Biochemist: What are we binding, and what do the two chains look like?

Structural biologist: The target is a GGDEF domain from a Micromonosporaceae bacterium, the family of domains known for making the signalling molecule cyclic di-GMP. The binder is a 67-residue minibinder.

Target sequence: MVVGELRGLQAELAYRASHDPLTGLSNRSVLMERLTALPPRRSHALLLVDLDGFKEINDSLGHPTGDELLVSLGRRLTSLAPPGSTLVRLGGDEFALLLPSTAEAGGLAVGGTICARLRVPYPSTHGELAVSASVGVTAGPLAARSPADLLREADLALYAAKAAGKDRAAAYRPDLAPPGLGVQGRQ

Starting binder sequence: GYEDVSPRVKRAIERKYREVKDKVDLSDPDGMPAHNIEVDGDLYYVRFFYDANGELVIEVILLEEAE

Predicted starting complex, target first:
Amino acid sequence: MVVGELRGLQAELAYRASHDPLTGLSNRSVLMERLTALPPRRSHALLLVDLDGFKEINDSLGHPTGDELLVSLGRRLTSLAPPGSTLVRLGGDEFALLLPSTAEAGGLAVGGTICARLRVPYPSTHGELAVSASVGVTAGPLAARSPADLLREADLALYAAKAAGKDRAAAYRPDLAPPGLGVQGRQ
Amino acid sequence: GYEDVSPRVKRAIERKYREVKDKVDLSDPDGMPAHNIEVDGDLYYVRFFYDANGELVIEVILLEEAE
């Protein structure tokens, strides 16, 4: 009995180390591992997906309803993720999809599909919930870029999508990167 | 889109549809899961789903061209 309980606990700890307990999706650690394992010469696309207005749903309808939405969103994103891709929840209302062997144009098109499909209302205890999502896309060979670089690029693209009016996908461009820390206090 | 791809790509998509249509819960409002299809070295993202009229829609996206 004690050995069986120890194996059960070890299995649960291993699952939690690689999975998000709310949605059952893989977590950030899995994403980082998959990024380091990709062939560096091929183009790959990383998509960051963020719900528009998720805080407002939690504030007005309560966290249990927000959790229902995240679970439903995870299921819908799973159906949009092709075999061989890696879908993760990064935390809160933010998700990532890694598409191996994918050029920028393909990644951006999948981002657009995600936006379109995530607009379809979600059943909930409080009736149908209408939300949208914004998607940031970075793509290309990994050769000179670390996983942290890719996440930064996708995050900058996501910010650009939100700044452009939300509910859209945007691709990373080098001119989206902020300049280094400015000459604050210099004139 | 599906209408713009070559006949070889259309045949590959139709074969994928036949392979999976009976394995998916058609009551799922999101339709069938996404798939990868490779034809002549080109990689395609493919989804099958039903629109509001119950008509099958085939979504096709070129992910990567052959090198």
């Amino acid at each position: 009995m004690v050995v069986g309980e120890l194996r059960g606990l070890q299995a649960e700890l291993a699952y939690r180390a690689s999975h998000d307990p709310l949605t059952g999706l893989s977590n950030r650690s899995v994403l980082m591992e998959r990024l380091t394992a990709l062939p560096p010469r091929r183009s790959h696309a990383l998509l960051l997906v963020d719900l528009d207005g998720f805080k407002e749903i939690n504030d007005s309808l309560g966290h249990p309803t927000g959790d229902e939405l995240l679970v439903s969103l995870g299921r819908r994103l799973t159906s949009l993720a092709p075999p061989g891709s890696t879908l993760v929840r990064l935390g809160g209302d933010e998700f990532a999809l890694l598409l191996p062997s994918t050029a920028e144009a393909g990644g951006l098109a999948v981002g657009g599909t995600i936006c379109a499909r995530l607009r379809v209302p979600y059943p909930s205890t409080h009736g149908e919930l209408a939300v949208s999502a914004s998607v940031g896309v970075t793509a290309g060979p990994l050769a000179a870029r670390s996983p942290a670089d890719l996440l930064r690029e996708a995050d900058l693209a996501l910010y650009a999508a939100k700044a452009a009016g939300k509910d859209r996908a945007a691709a990373y461009r080098p001119d989206l990167a902020p300049p280094g820390l400015g000459v604050q206090g210099r004139q | 889109g599906y209408e713009d791809v070559s006949p070889r790509v259309k045949r590959a998509i139709e074969r994928k549809y036949r392979e999976v249509k009976d394995k998916v819960d058609l009551s799922d409002p999101d339709g069938m899961p996404a798939h990868n299809i490779e034809v002549d070295g080109d990689l395609y993202y493919v989804r099958f789903f039903y629109d509001a009229n119950g008509e099958l829609v085939i979504e096709v996206i070129l992910l990567e061209e052959a090198e």

Biochemist: What does the target's site offer?

Structural biologist: Two helices and nearby loops. One helix brings R75, R76, S79 and L80; the other brings G106, A109, V110, T113 and R117. Loops add R42, P82, P83 and the stretch from S101 to A103. So there is a greasy patch with several arginines around it. Every structure and outcome we discuss comes from a prediction model, and real binding may differ.

Biochemist: First step, on the binder's third strand. E59 hydrogen-bonds to the target's T113 and packs against it. Give me a call on E to K at position 59: keep, cut, or indifferent?

Structural biologist: Cut; predicted binding worsens by a large margin, and the reference stays. The model gives no trustworthy placement for K59, so its contacts can't be read. One plausible problem is charge: lysine puts a positive group in a neighborhood that already holds the target's R117.

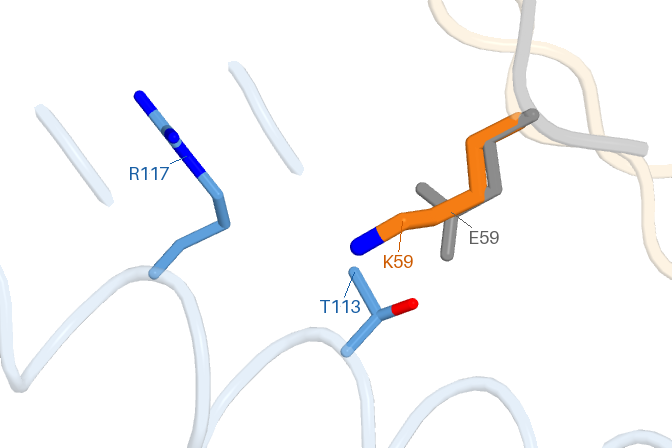
E59K laid onto the earlier design's pose, with the old side chain gray, the new one orange, and the target's T113 and R117 blue. These views use one predicted model apiece and draw its polar contacts as dashes; the text follows the consensus of the predictions, so the two can differ.

Biochemist: Next, E64, near the end of that strand. It packs on the target's S101 and its side chain hydrogen-bonds to the backbone of A103. If E to D at position 64 were made, would binding suffer?

Structural biologist: No, it is predicted to hold steady, so the edit isn't carried forward. D64 still packs on S101, but it swaps the A103 hydrogen bond for a salt bridge with the target's R42. One polar contact probably makes up for the other.

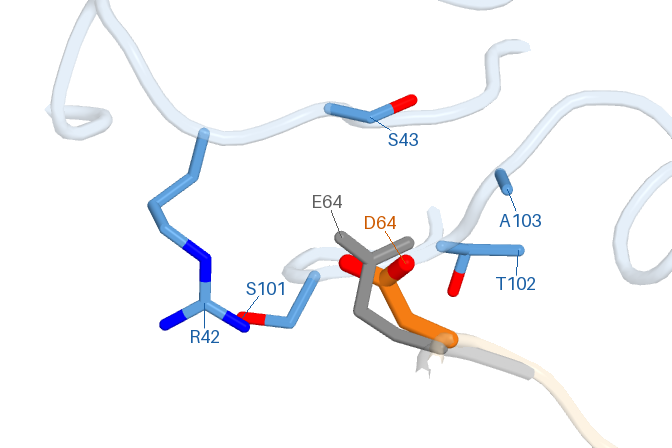
E64D, with the target's R42, S43, S101, T102 and A103.

Biochemist: Now two edits together: M to Q at position 32 and E to A at position 64. M32, in a loop, only grazes the target's S79; E64 has the contacts we just covered. How would the pair change engagement?

Structural biologist: It strengthens predicted engagement, plainly, and the pair becomes the new reference. Q32 lightly touches S79 and R117, while A64 keeps only a faint contact with S101. Elsewhere, the binder's P29 now packs on the target's V120. Glutamine may suit a polar edge better than methionine, but nothing here separates the two edits.

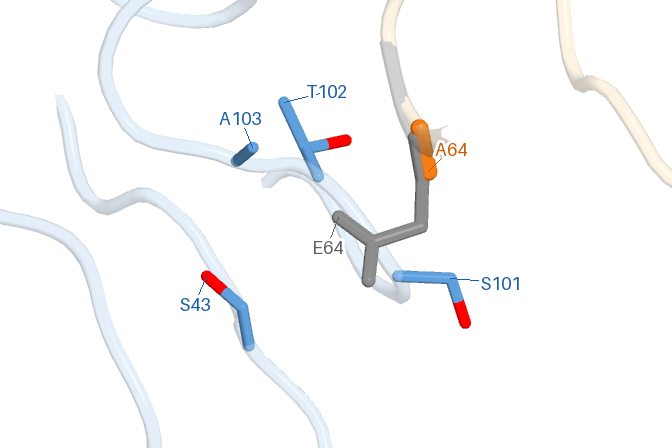
E64A, with the target's S43, S101, T102 and A103.

Biochemist: From that reference, R to K at position 15 with F to Y at position 49. R15 sits on the binder's helix with no steady contact, and F49, on the second strand, packs on the target's R117. Would you expect the pair to help?

Structural biologist: No, predicted engagement seems unaffected, and the reference stands. K15 still has no steady contact, and Y49 touches R117 only lightly. Both swaps are conservative: one keeps the charge, the other the aromatic ring.

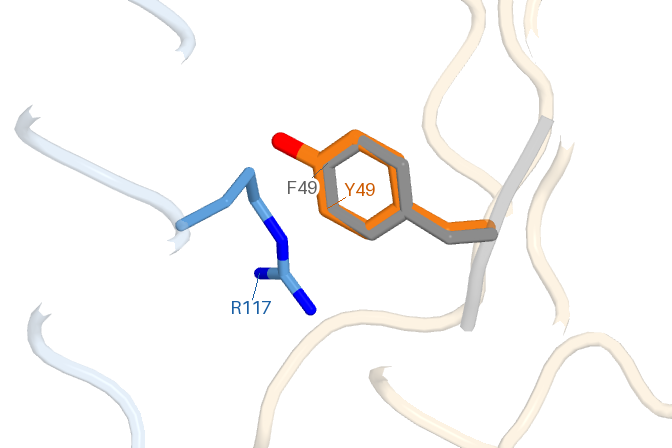
F49Y, with the target's R117.

Biochemist: Back to E59, still bonded to and packed on T113. Give me a call on E to T at position 59: keep, cut, or indifferent?

Structural biologist: Cut; predicted binding drops sharply, and E59 remains. T59 just grazes T113 and the hydrogen bond is gone. The binder's R47 also stops packing on R117, though N36 gains packing on P83. Threonine is probably too short to replace what glutamate does here.

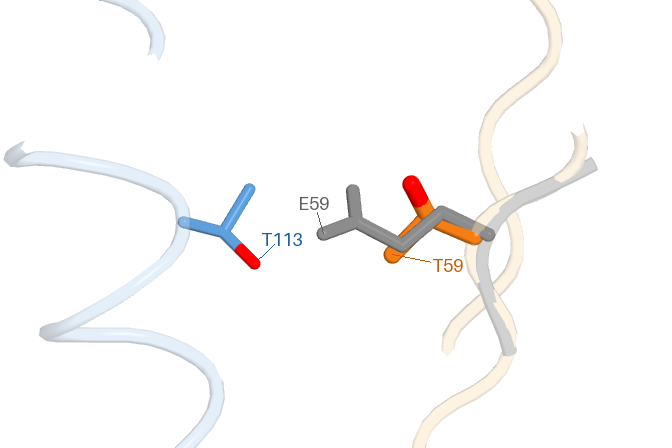
E59T, with the target's T113.

Biochemist: R47, on the second strand, packs on the target's L80 and R117, but it sets one positive charge near another. If R to L at position 47 were made, would binding suffer?

Structural biologist: No, binding is predicted to improve, plainly, and L47 joins the reference. It packs on the same two residues without the like charge, which is the likely gain. P29 adds packing on R76, while A34 loses packing on P82 and E59 keeps its hydrogen bond to T113 but not its packing.

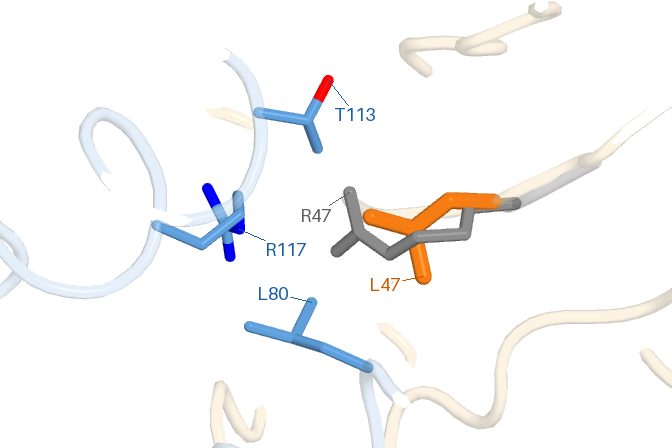
R47L, with the target's L80, T113 and R117.

Biochemist: D30, in a binder loop, packs on and forms salt bridges with the target's R75 and R76. How would D to A at position 30 change engagement?

Structural biologist: It leaves predicted engagement about unchanged, so D30 stays. A30 packs only on R75 and both salt bridges vanish, while A34 regains packing on P82. The lost charge pairs would suggest a penalty, and the contacts don't fully explain why none appears.

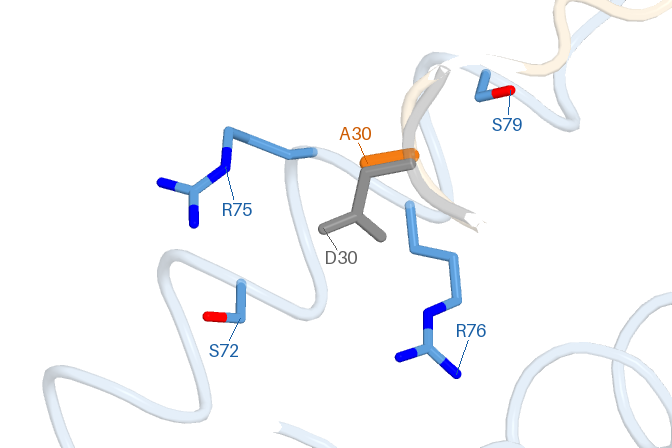
D30A, with the target's S72, R75, R76 and S79.

Biochemist: Another pair: I to Q at position 61 and A to E at position 64. I61, mid-strand, packs on the target's G106, A109 and V110; A64 barely meets S101. Would you expect this to help?

Structural biologist: No, it should hinder engagement; the prediction is plainly worse, and the reference holds. Q61 packs only on A109. E64 recovers its packing on S101 and its bond to the A103 backbone, yet the binder's E67 loses a salt bridge with R42. A polar side chain in a greasy patch is a likely cost, though the edits aren't separated.

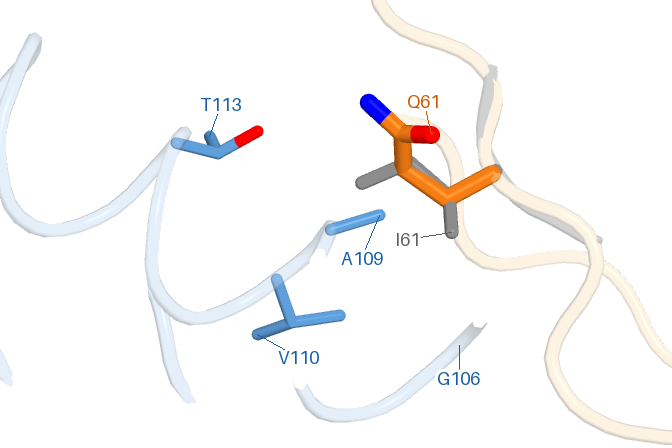
I61Q, with the target's G106, A109, V110 and T113.

Biochemist: Then I to L at position 61 with L to S at position 63. I61 has the same three contacts, and L63 packs on T102 and G106 while sharing a backbone-to-backbone hydrogen bond with A103. Keep, cut, or indifferent?

Structural biologist: Cut; predicted binding worsens greatly, and neither edit is carried forward. Neither new side chain gets a reliable placement, so the contacts can't say why. Serine does give up greasy surface at 63, but the blame can't be divided.

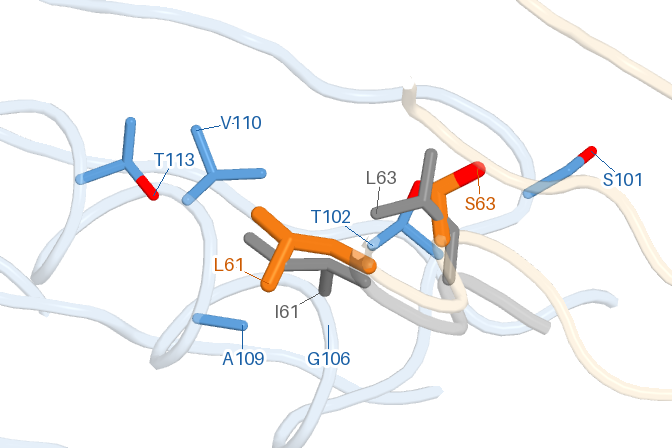
I61L and L63S, with the target's S101, T102, G106, A109, V110 and T113.

Biochemist: A34 is a small loop residue that packs on L80 and shares a backbone-to-backbone hydrogen bond with S79. If A to Y at position 34 were made, would binding suffer?

Structural biologist: Yes, predicted binding would suffer badly, so A34 stays. Y34 packs on S79 and L80, but the backbone bond is lost, and so is the hydrogen bond from the binder's Q32 to R117. The ring is probably too bulky for this close spot.

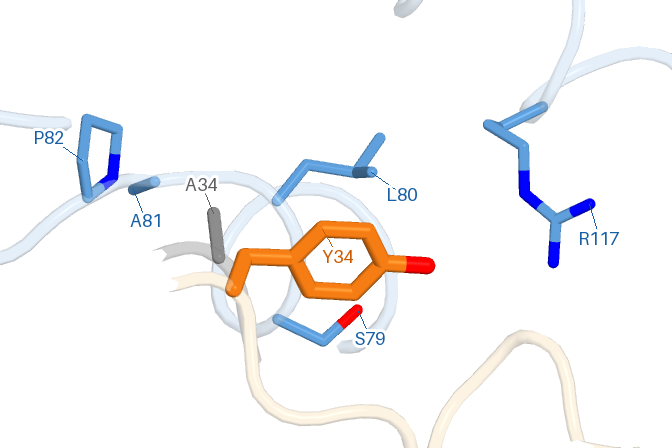
A34Y, with the target's S79, L80, A81, P82 and R117.

Biochemist: H35, at the start of the first strand, only brushes the target's P83. How would H to F at position 35 change engagement?

Structural biologist: It leaves predicted engagement about the same, and H35 remains. F35 brushes P82 and P83. Next door, N36 trades its hydrogen bond to the P83 backbone for packing on P82. Position 35 touches so little either way that a small effect is unsurprising.

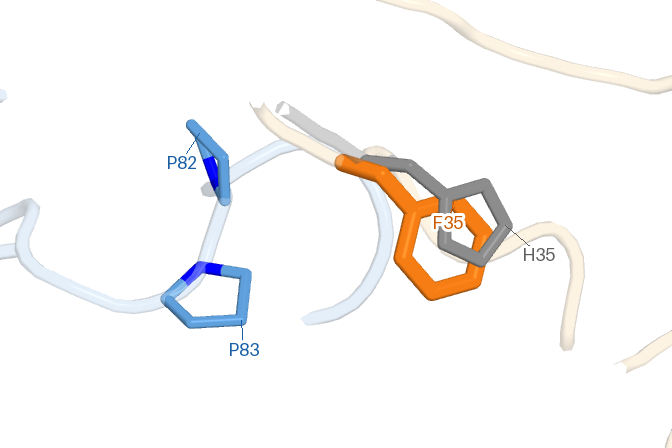
H35F, with the target's P82 and P83.

Biochemist: Two on the third strand: E to N at position 59 and I to D at position 61. E59 hydrogen-bonds to T113, and I61 packs on G106, A109 and V110. Would you expect them to help?

Structural biologist: No, they should hinder engagement; the prediction is plainly worse, and the reference is unchanged. N59 keeps the T113 bond, but D61 packs only on A109. L47 loses R117 and E67 loses its R42 salt bridge, while Y45 gains packing on T113. A charge in the greasy patch is a likely cost, though the pair leaves that unproven.

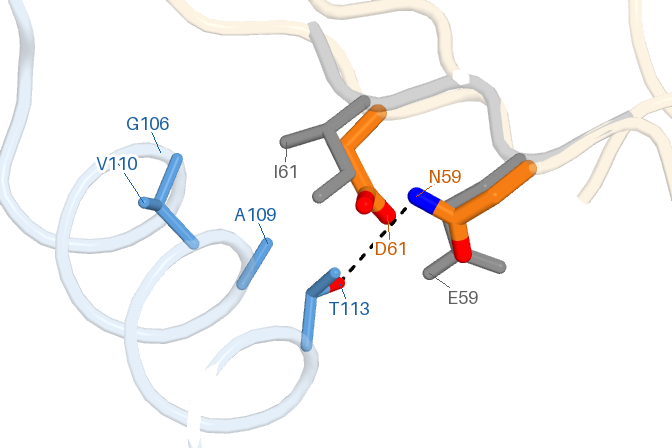
E59N and I61D, with the target's G106, A109, V110 and T113.

Biochemist: D30 again, with its packing and salt bridges to R75 and R76. Give me a call on D to G at position 30: keep, cut, or indifferent?

Structural biologist: Indifferent; predicted binding is about flat, so D30 stays. G30 only skims R75, R76 and S79. The binder's D28 picks up a salt bridge with R75 and A34 packs on P82, which may offset the loss.

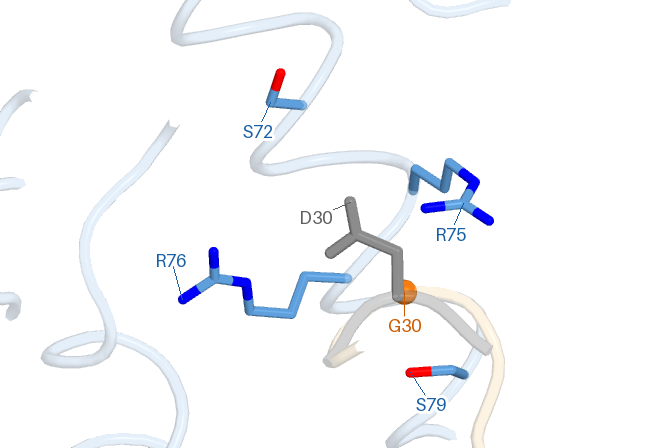
D30G, with the target's S72, R75, R76 and S79.

Biochemist: L to I at position 63 with E to Q at position 67. L63 packs on T102 and G106 and keeps its backbone pairing with A103; E67, in the end loop, has a salt bridge with R42. Would binding suffer?

Structural biologist: Yes, predicted binding would plainly suffer, and the reference keeps both residues. I63 holds every contact L63 had, while Q67 has none that is steady. A34 and N36 both gain packing on P82. Losing the charge that pairs with R42 is the likelier cause, but the step doesn't isolate it.

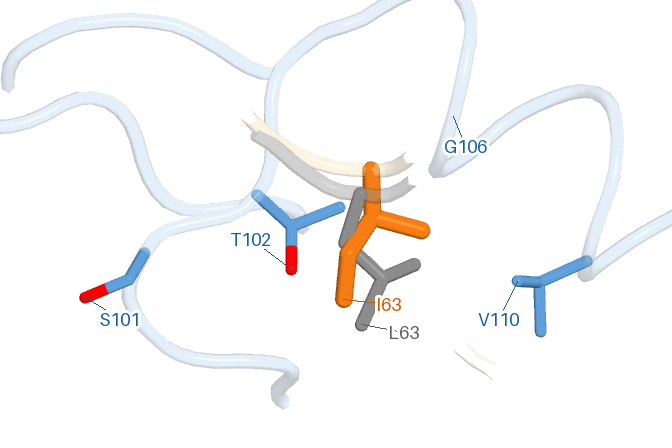
L63I, with the target's S101, T102, G106 and V110.

Biochemist: And E59 once more, hydrogen-bonded to T113. How would E to L at position 59 change engagement?

Structural biologist: It leaves predicted engagement about unchanged, so E59 stays. L59 loses the hydrogen bond but packs on T113, and A34 packs on P82. Greasy contact from a longer side chain may stand in for the polar one.

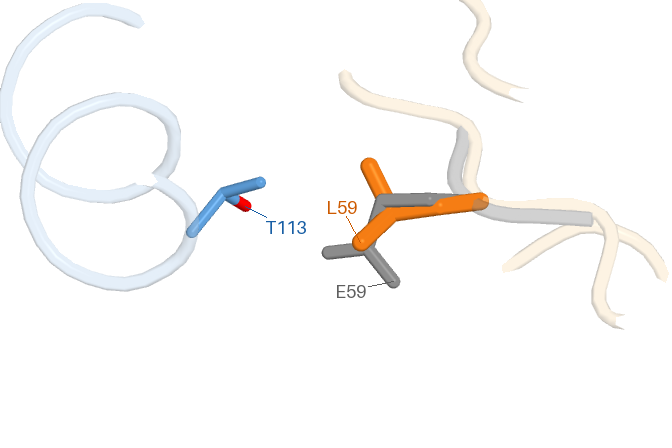
E59L, with the target's T113.

Biochemist: So which design ends up best?

Structural biologist: The one carrying M32Q, E64A and R47L, predicted to bind far better than the start.

Final binder sequence: GYEDVSPRVKRAIERKYREVKDKVDLSDPDGQPAHNIEVDGDLYYVLFFYDANGELVIEVILLAEAE

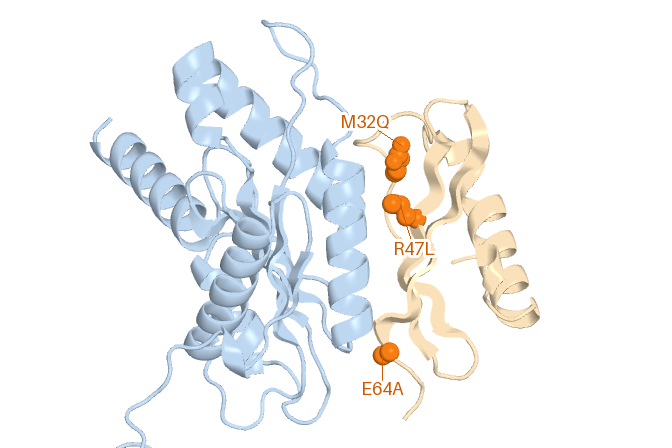
The whole final complex, target pale blue and binder pale orange, with the side chains that differ from the start as orange spheres.

Biochemist: What does this target want from a binder?

Structural biologist: The predictions favor a greasy third strand, with I61 over G106, A109 and V110 and L63 over T102 and G106. Polar or charged replacements at 61 appear only in weakened designs, though always alongside another edit. At 59, they favor reaching T113 by a hydrogen bond or by greasy packing; lysine and short threonine are the ones to avoid.

At 47, they favor an uncharged, greasy residue against L80 and R117. At 34, they favor a small one, so the loop can pair with S79. An acid at 67 facing R42 looks worth keeping, though its loss was never tested alone. Positions 30 and 35 look forgiving, and 64 accepts aspartate in place of glutamate. The gain from Q32 and A64 belongs to the pair. N36 and Y45, which bond to the backbones of P83 and L80, were never changed, so their importance remains open.